Target, the regulatory protein RecX from an unclassified Novosphingobium: MHDEQNRPRRARPIPPQLDDAQLEELALGYVARFATSTGKLADYLKRKLRERGWDEDTPAPDIPALLARFAERGFIDDPGYAQARSETLRRRGLGDRRIDQTLNQAGIGADLRAANRSSERASREAALAFARKRRLGPFAGRGDPGAAPSDPKTREKHIAALLRGGHALGNARFIVNAVDVAEIEEWVLEGIDDDEPAQDHG

Starting minibinder, 79 residues: MSSDEEDRKEFRKLMRQFREVRRKVLEKEFDSDDDDDDGDGDKDPEDKRKELRKLRKKLVRLARKIIKLEAKMRKRKKQ

Structure prediction before any mutation:
């Protein structure tokens, strides 16, 4: 359905129908080429089966069993994929809604998406990083100290930008309405951190 | 050391290597495949692609060794 009808330079031989060994080799090649999840690999294999067909002399393909074997061998690691992807996106300043959307699009299930949601401090850190990069709220001002924009229309634009980055409305409103950067930095440190025991502060 | 113990030791070694190389692939791939607007404009895209290709080849070699060793260990266990 894509532009694949514009094939390169010369006609290629039609590949033979798939069997169990060939399906496993396709799966191996995919996991070696891509950081992948179980869902992405399943989709790839189903597409290859539709393109190439299956060898009628063998039992029907068992993609779930192949995926289970690959997961058991450690060739697929959905928890590790979800953690690495969410940490990278959060470090770049994206909020939990964008991280969740990205993980969902990669086929990561709801339990793993929930397990990788930001702590309160981490979500505030990501929002601060996003606002700094995009010069939102007090970061929009020139000079020292930076001044938050006074114009309500500009503040609304900045809040919308943070929302598009996946940040919660409460965090977006706090950042844009802060008087200066120092207030935001203090607010970030006040956030609850999942890695800190409650008694560390007493 | 028995052949079984040698095979299990080699399997653990190969799995450690596979996981380490996969971690590097994840790091490189996510750096190039993010959708933020600020970009990584000072990195050379061709160098990143070459390094990824090299790491991916190593993953295939490791995975094939692991599959062969696992099959060997299964066959021996049934004898």

The site on RecX included a helix bearing Leu28, Ala32 and Arg33, loop residues Phe34, Ala35, Gly74 and Phe75, and a helical stretch from Tyr81 to Arg92. The starting binder had no reliable placement on it. All structures and outcomes below are computed predictions, untested by experiment.

## Variant 1: I67V, K75R

Ile67 and Lys75, in the binder's second helix, had no assignable contacts. With these conservative mutations the design ranked about level. Its placement stayed uncertain, and the starting design remained the parent sequence.

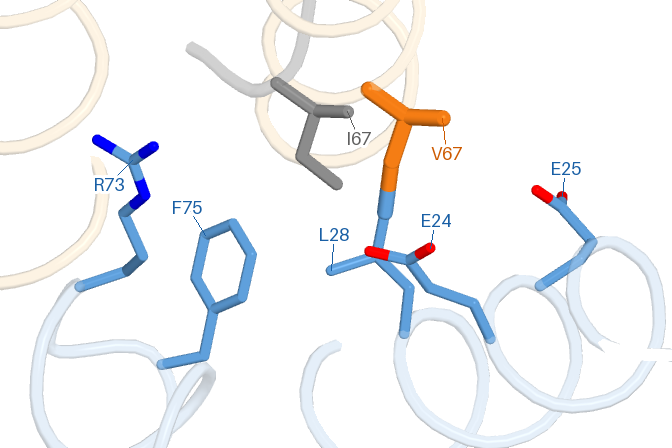
I67V near target Leu28, Arg73 and Phe75, with the old side chain gray, the new one orange and target residues blue. Throughout, dashed lines are the polar contacts of just the one model drawn; some don't hold up in repeat predictions, and the text doesn't count them.

## Variant 2: M15F, E29N, D38F

Binder Met15 and Glu29, in the first helix, and Asp38, in the connecting loop, likewise had no known partners. The ranking hardly moved. No dependable binding mode emerged, and the mutations were dropped.

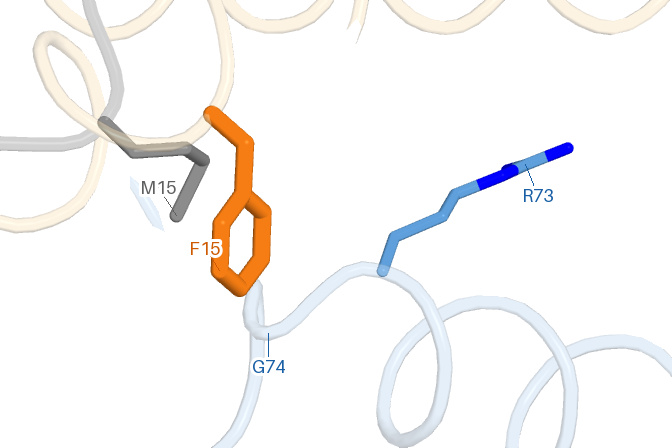
M15F beside target Arg73 and Gly74.

## Variant 3: D31E, G39D, A63T

These mutations replaced Asp31 in the binder's first helix, Gly39 in its loop and Ala63 in its second helix, all without defined contacts. The variant ranked higher and became the parent sequence. The binder now had a credible placement, with Thr63 against target Ala32, while Glu31 and Asp39 made no lasting contact. Threonine's extra bulk may have helped, but its effect was not isolated.

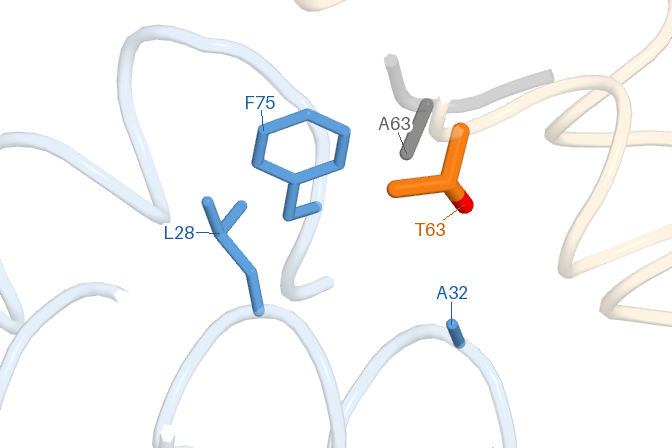
A63T with target Leu28, Ala32 and Phe75.

## Variant 4: V60A

Val60, in the binder's second helix, rested on target Ala32. Trimming it was predicted to improve binding, and the mutation was kept. Ala60 only grazed Ala32, so the smaller side chain may have let the helices settle together more comfortably.

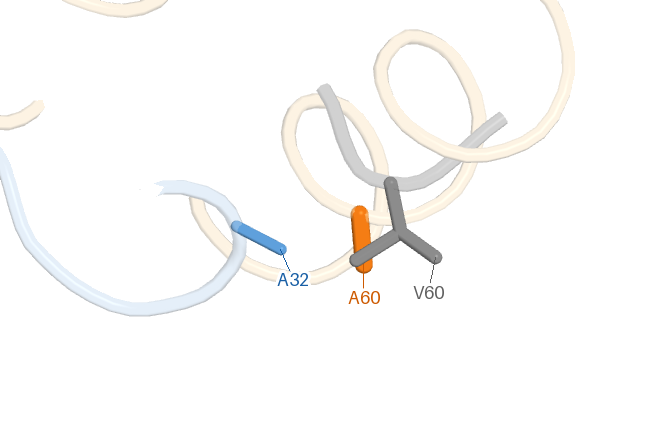
V60A opposite target Ala32.

## Variant 5: D36T, L59R

Binder Asp36, in the loop, had no stable partner, while Leu59, in the second helix, lay against target Ala32. Predicted affinity fell sharply, and the variant was discarded. The binder no longer docked reliably. A positive charge close to target Arg33 may have been repelled, although D36T could have contributed.

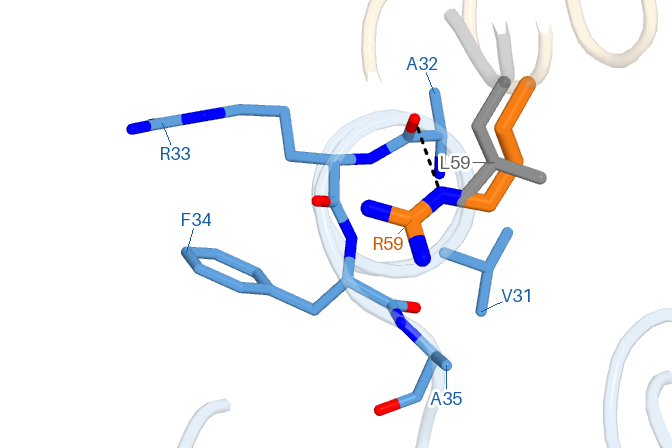
L59R beside target residues Val31 to Ala35.

## Variant 6: L59H

Binder Leu59, resting on target Ala32, was mutated alone. The substitution was predicted to be tolerated, without advantage, and was not kept. His59 maintained that packing and hydrogen-bonded to the Ala32 backbone. However, binder Arg56 lost its hydrogen bond to the target Arg33 backbone and its contact with target Phe34, perhaps cancelling the gain.

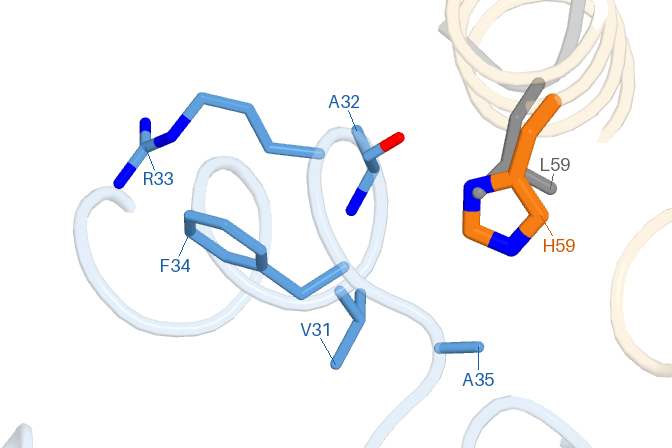
L59H beside target residues Val31 to Ala35.

## Variant 7: D33E, R64Y

Asp33, in the binder's loop, just reached target Arg85, and Arg64, in the second helix, had no lasting contact. The pair was predicted to boost binding and entered the parent sequence. Glu33 formed a salt bridge with Arg85, plausibly thanks to its extra methylene. Tyr64 had no consistent partner here, but a contribution could not be excluded.

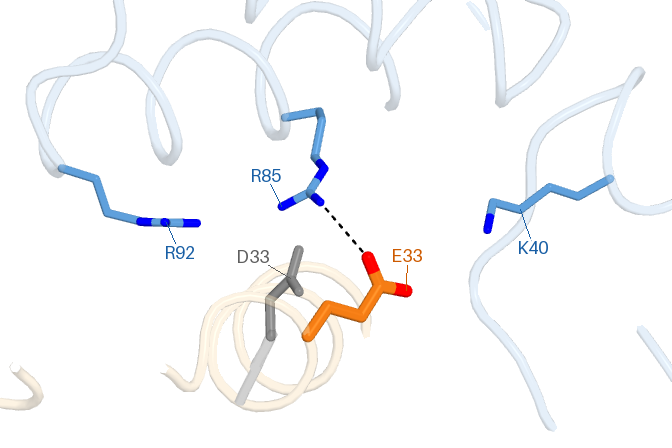
D33E with target Lys40, Arg85 and Arg92.

## Variant 8: D38M, E70N

Binder Asp38 made a backbone hydrogen bond to target Lys133, and Glu70, in the second helix, formed a salt bridge with target Arg73. This variant ranked far lower and was rejected. Met38 merely brushed target Arg92, and Asn70 scarcely reached Arg73, though binder Arg22 gained contact with target Asp77. Removing two acids opposite a basic surface was probably costly, in unknown proportions.

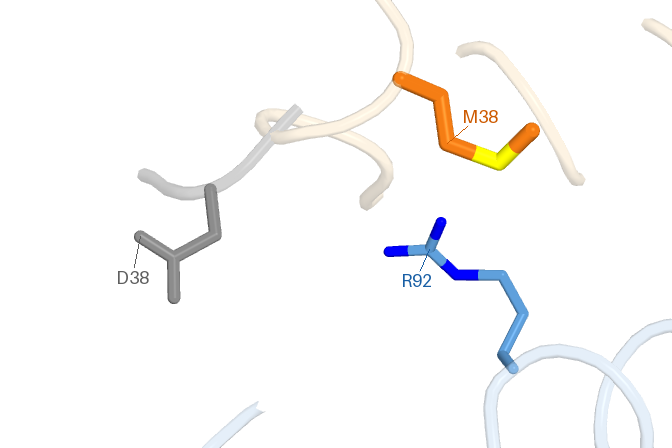
D38M near target Arg92, with the old binder superimposed on the new pose.

## Variant 9: E29L, D38Q, Y64I

Binder Glu29 hydrogen-bonded to the backbone of target Ala35, Asp38 had its bond to target Lys133, and Tyr64 lacked a regular partner. The mutations were predicted to impair binding and were left behind. None of the replacements held a target contact. The lost hydrogen bonds offered a likely reason, as leucine's side chain cannot form any.

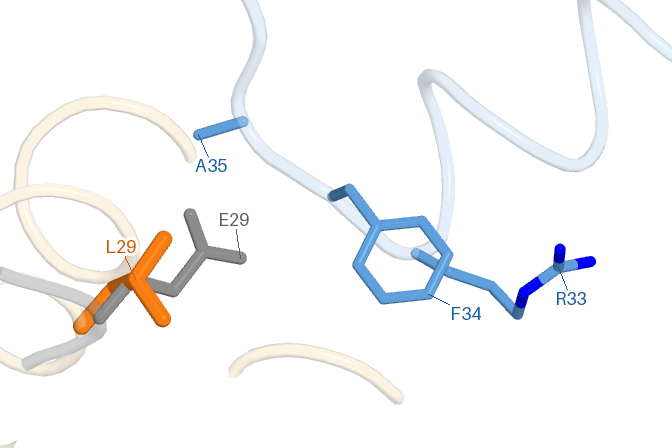
E29L near target Arg33, Phe34 and Ala35.

## Variant 10: F18L, L26F, L59Y

In the binder's first helix, Phe18 lay on target Phe75, and Leu26 on target Ala35, Tyr81 and Ala84. Leu59 touched target Ala32. Predicted affinity was essentially unchanged, so the parent sequence stood.

Leu18 only skimmed target Gly74, Phe26 exchanged Ala84 for target Thr36 and Gly80, and Tyr59 shifted onto target Arg33 to Ala35. Binder Thr63 and Ile67 gained contact with Phe75, but binder Arg22 and Arg56 lost hydrogen bonds to the target backbone. Gains and losses apparently balanced.

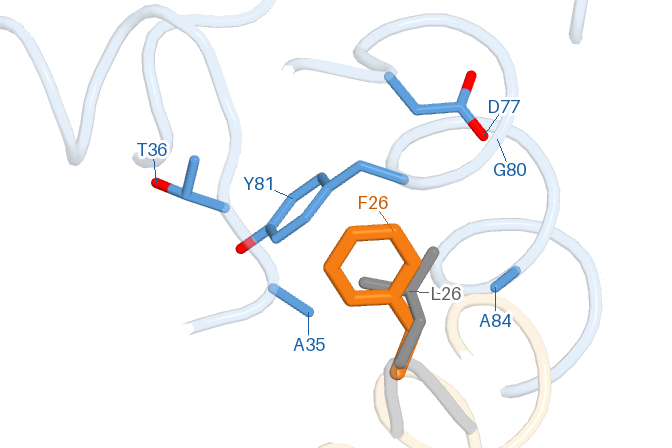
L26F with target Ala35, Thr36, Gly80, Tyr81 and Ala84.

## Variant 11: M15V, L59F

Binder Met15 packed against target Gly74, and Leu59 against target Ala32. These mutations were predicted to be severely damaging and were discarded. Val15 lost touch with the target, while Phe59 spread across Ala32 to Ala35 and binder Arg56 left target Arg33. Since the similar tyrosine had been accommodated in variant 10, the shortening at position 15 was the likelier cause.

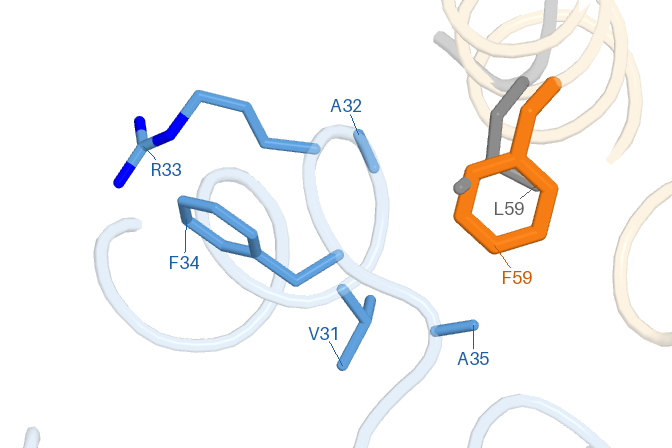
L59F beside target residues Val31 to Ala35.

## Variant 12: F18M, L59H, K68D

Binder Phe18 contacted target Phe75, Leu59 contacted target Ala32, and Lys68, in the second helix, had no persistent partner. Predicted affinity rose, and all three mutations were carried forward.

Met18 lightly touched target Gly74 and Phe75, and binder Thr63 gained packing on Phe75. His59 again bonded to the Ala32 backbone, binder Arg56 lost its hold on target Arg33 and Phe34, and Asp68 made no stable contact. L59H alone had been neutral, so the benefit presumably required another of the mutations. The contacts did not reveal which.

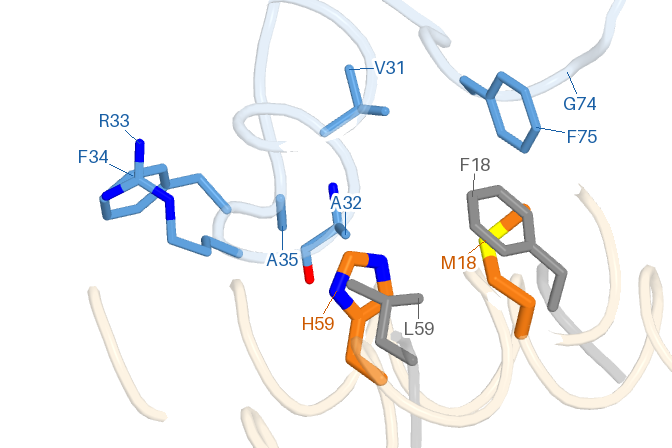
L59H and F18M with target Val31 to Ala35, Gly74 and Phe75.

## Variant 13: D34F, H59Y

Asp34, in the binder's loop, packed and formed a salt bridge with target Arg92, while His59 bonded to target Ala32. The variant ranked alongside the parent sequence and was not adopted. Phe34 lay against target Leu89, Arg92 and Leu94, perhaps compensating for the lost charge pair. Tyr59 bonded to the target Val31 backbone and touched target Ala32, Phe34 and Ala35, while binder Val25 lost contact with Ala35.

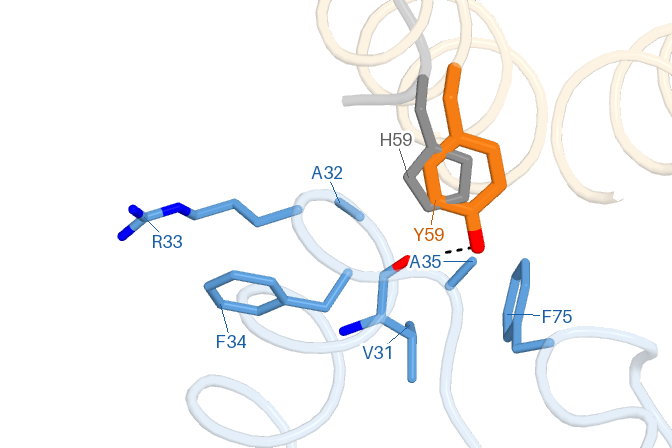
H59Y with target Val31 to Ala35 and Phe75.

## Variant 14: M15S, D34M, T63W

Binder Met15 touched target Gly74, Asp34 paired with target Arg92, and Thr63 sat against target Ala32 and Phe75. The combination was predicted to diminish binding greatly and was rejected. Ser15 and Met34 had no lasting contacts, and Trp63 lay on target Val31 and Ala32, away from Phe75. Binder Phe30 slid from target Tyr81 and Ala84 toward Leu89 and Arg92. Tryptophan's bulk may have displaced the binder, although shortening Met15 had also accompanied a large drop in variant 11.

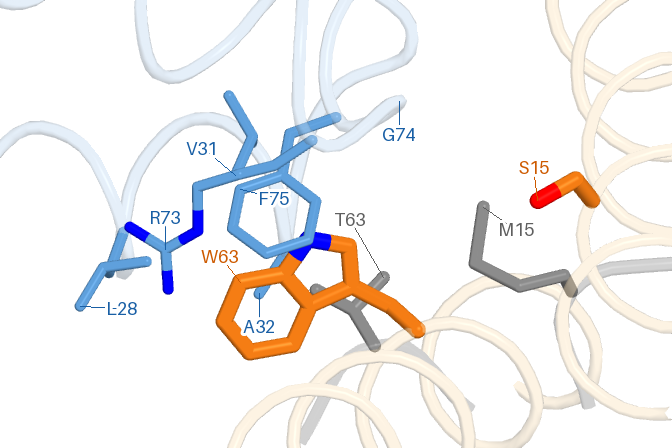
T63W and M15S with target Leu28, Val31, Ala32, Gly74 and Phe75.

## Variant 15: F30M, I67V

Phe30, in the binder's first helix, covered target Tyr81, Ala84, Arg85 and Thr88, while Ile67 touched target Leu28 and Phe75. The mutations were predicted to be advantageous, giving a new parent sequence. Met30 retained Arg85 and Thr88 and added a backbone hydrogen bond to target Arg92. Val67 kept both partners. Binder Arg56 returned to target Arg33 and Phe34 despite the nearby like charge, and binder Leu26 left Ala84. Slimmer side chains may have eased the fit.

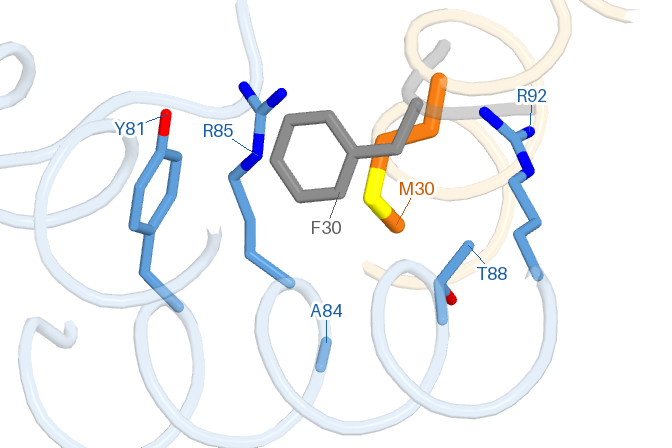
F30M with target Tyr81, Ala84, Arg85, Thr88 and Arg92.

## Variant 16: M18F

Binder Met18, now packed against target Phe75, was reverted to phenylalanine. The ranking held steady, and the parent sequence was retained. Phe18 also lay on Phe75, and binder Arg56 regained its hydrogen bond to the target Arg33 backbone. Either hydrophobic side chain appeared adequate.

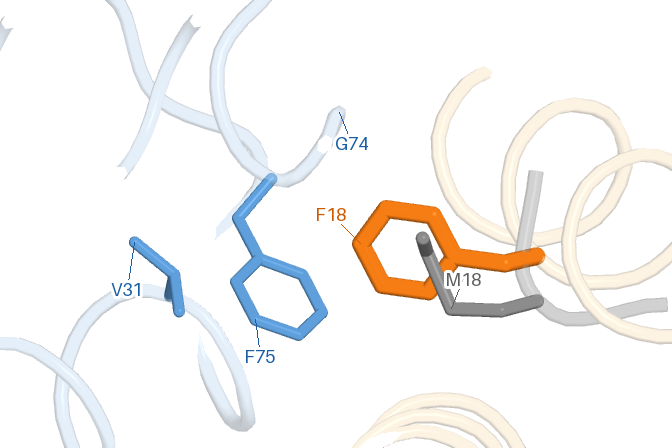
M18F with target Val31, Gly74 and Phe75.

The best design was variant 15, which ranked far above the start and had a confidently predicted interface: MSSDEEDRKEFRKLMRQMREVRRKVLEKEMESEDDDDDDDGDKDPEDKRKELRKLRKKHARLTYKIVDLEAKMRKRKKQ

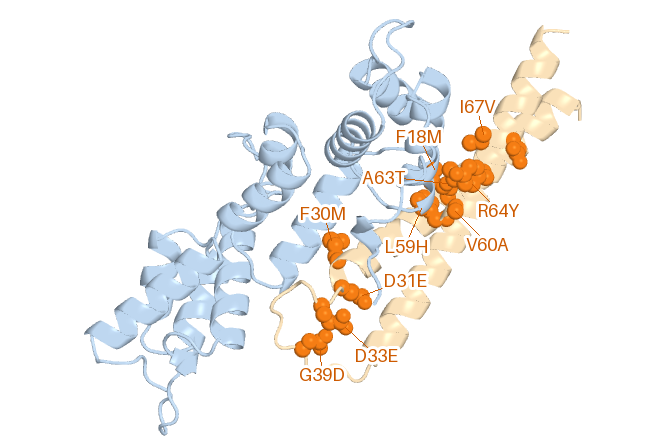
The final complex, with the target pale blue, the binder pale orange and side chains that differ from the start as orange spheres.

The predictions favored two helices closing around target Ala32 and Phe75. At Ala32, they preferred a small residue at binder position 60, whose backbone hydrogen-bonded to that of Ala32 in the final model. Position 59 accepted leucine, histidine or tyrosine. Binder Met18, Thr63, Ile66 and Val67 supplied mostly nonpolar packing around Phe75, and Tyr64 ultimately covered target Leu28 and Ala32.

Along the first helix, the models favored a long side chain at 15 to reach target Gly74, and hydrophobic residues at 25, 26 and 30 against target Ala35, Tyr81, Arg85 and Thr88. Binder Arg22 bonded to the backbone of Gly74 and Phe75, and Glu70 paired with target Arg73. Acidic loop residues also met target arginines, although those contacts did not persist in the final model.

The predictions argued against short side chains at binder position 15, arginine at 59, tryptophan at 63, and removing the acids at 29, 38 and 70. Each of these warnings came from combined mutations, so individual blame remained uncertain.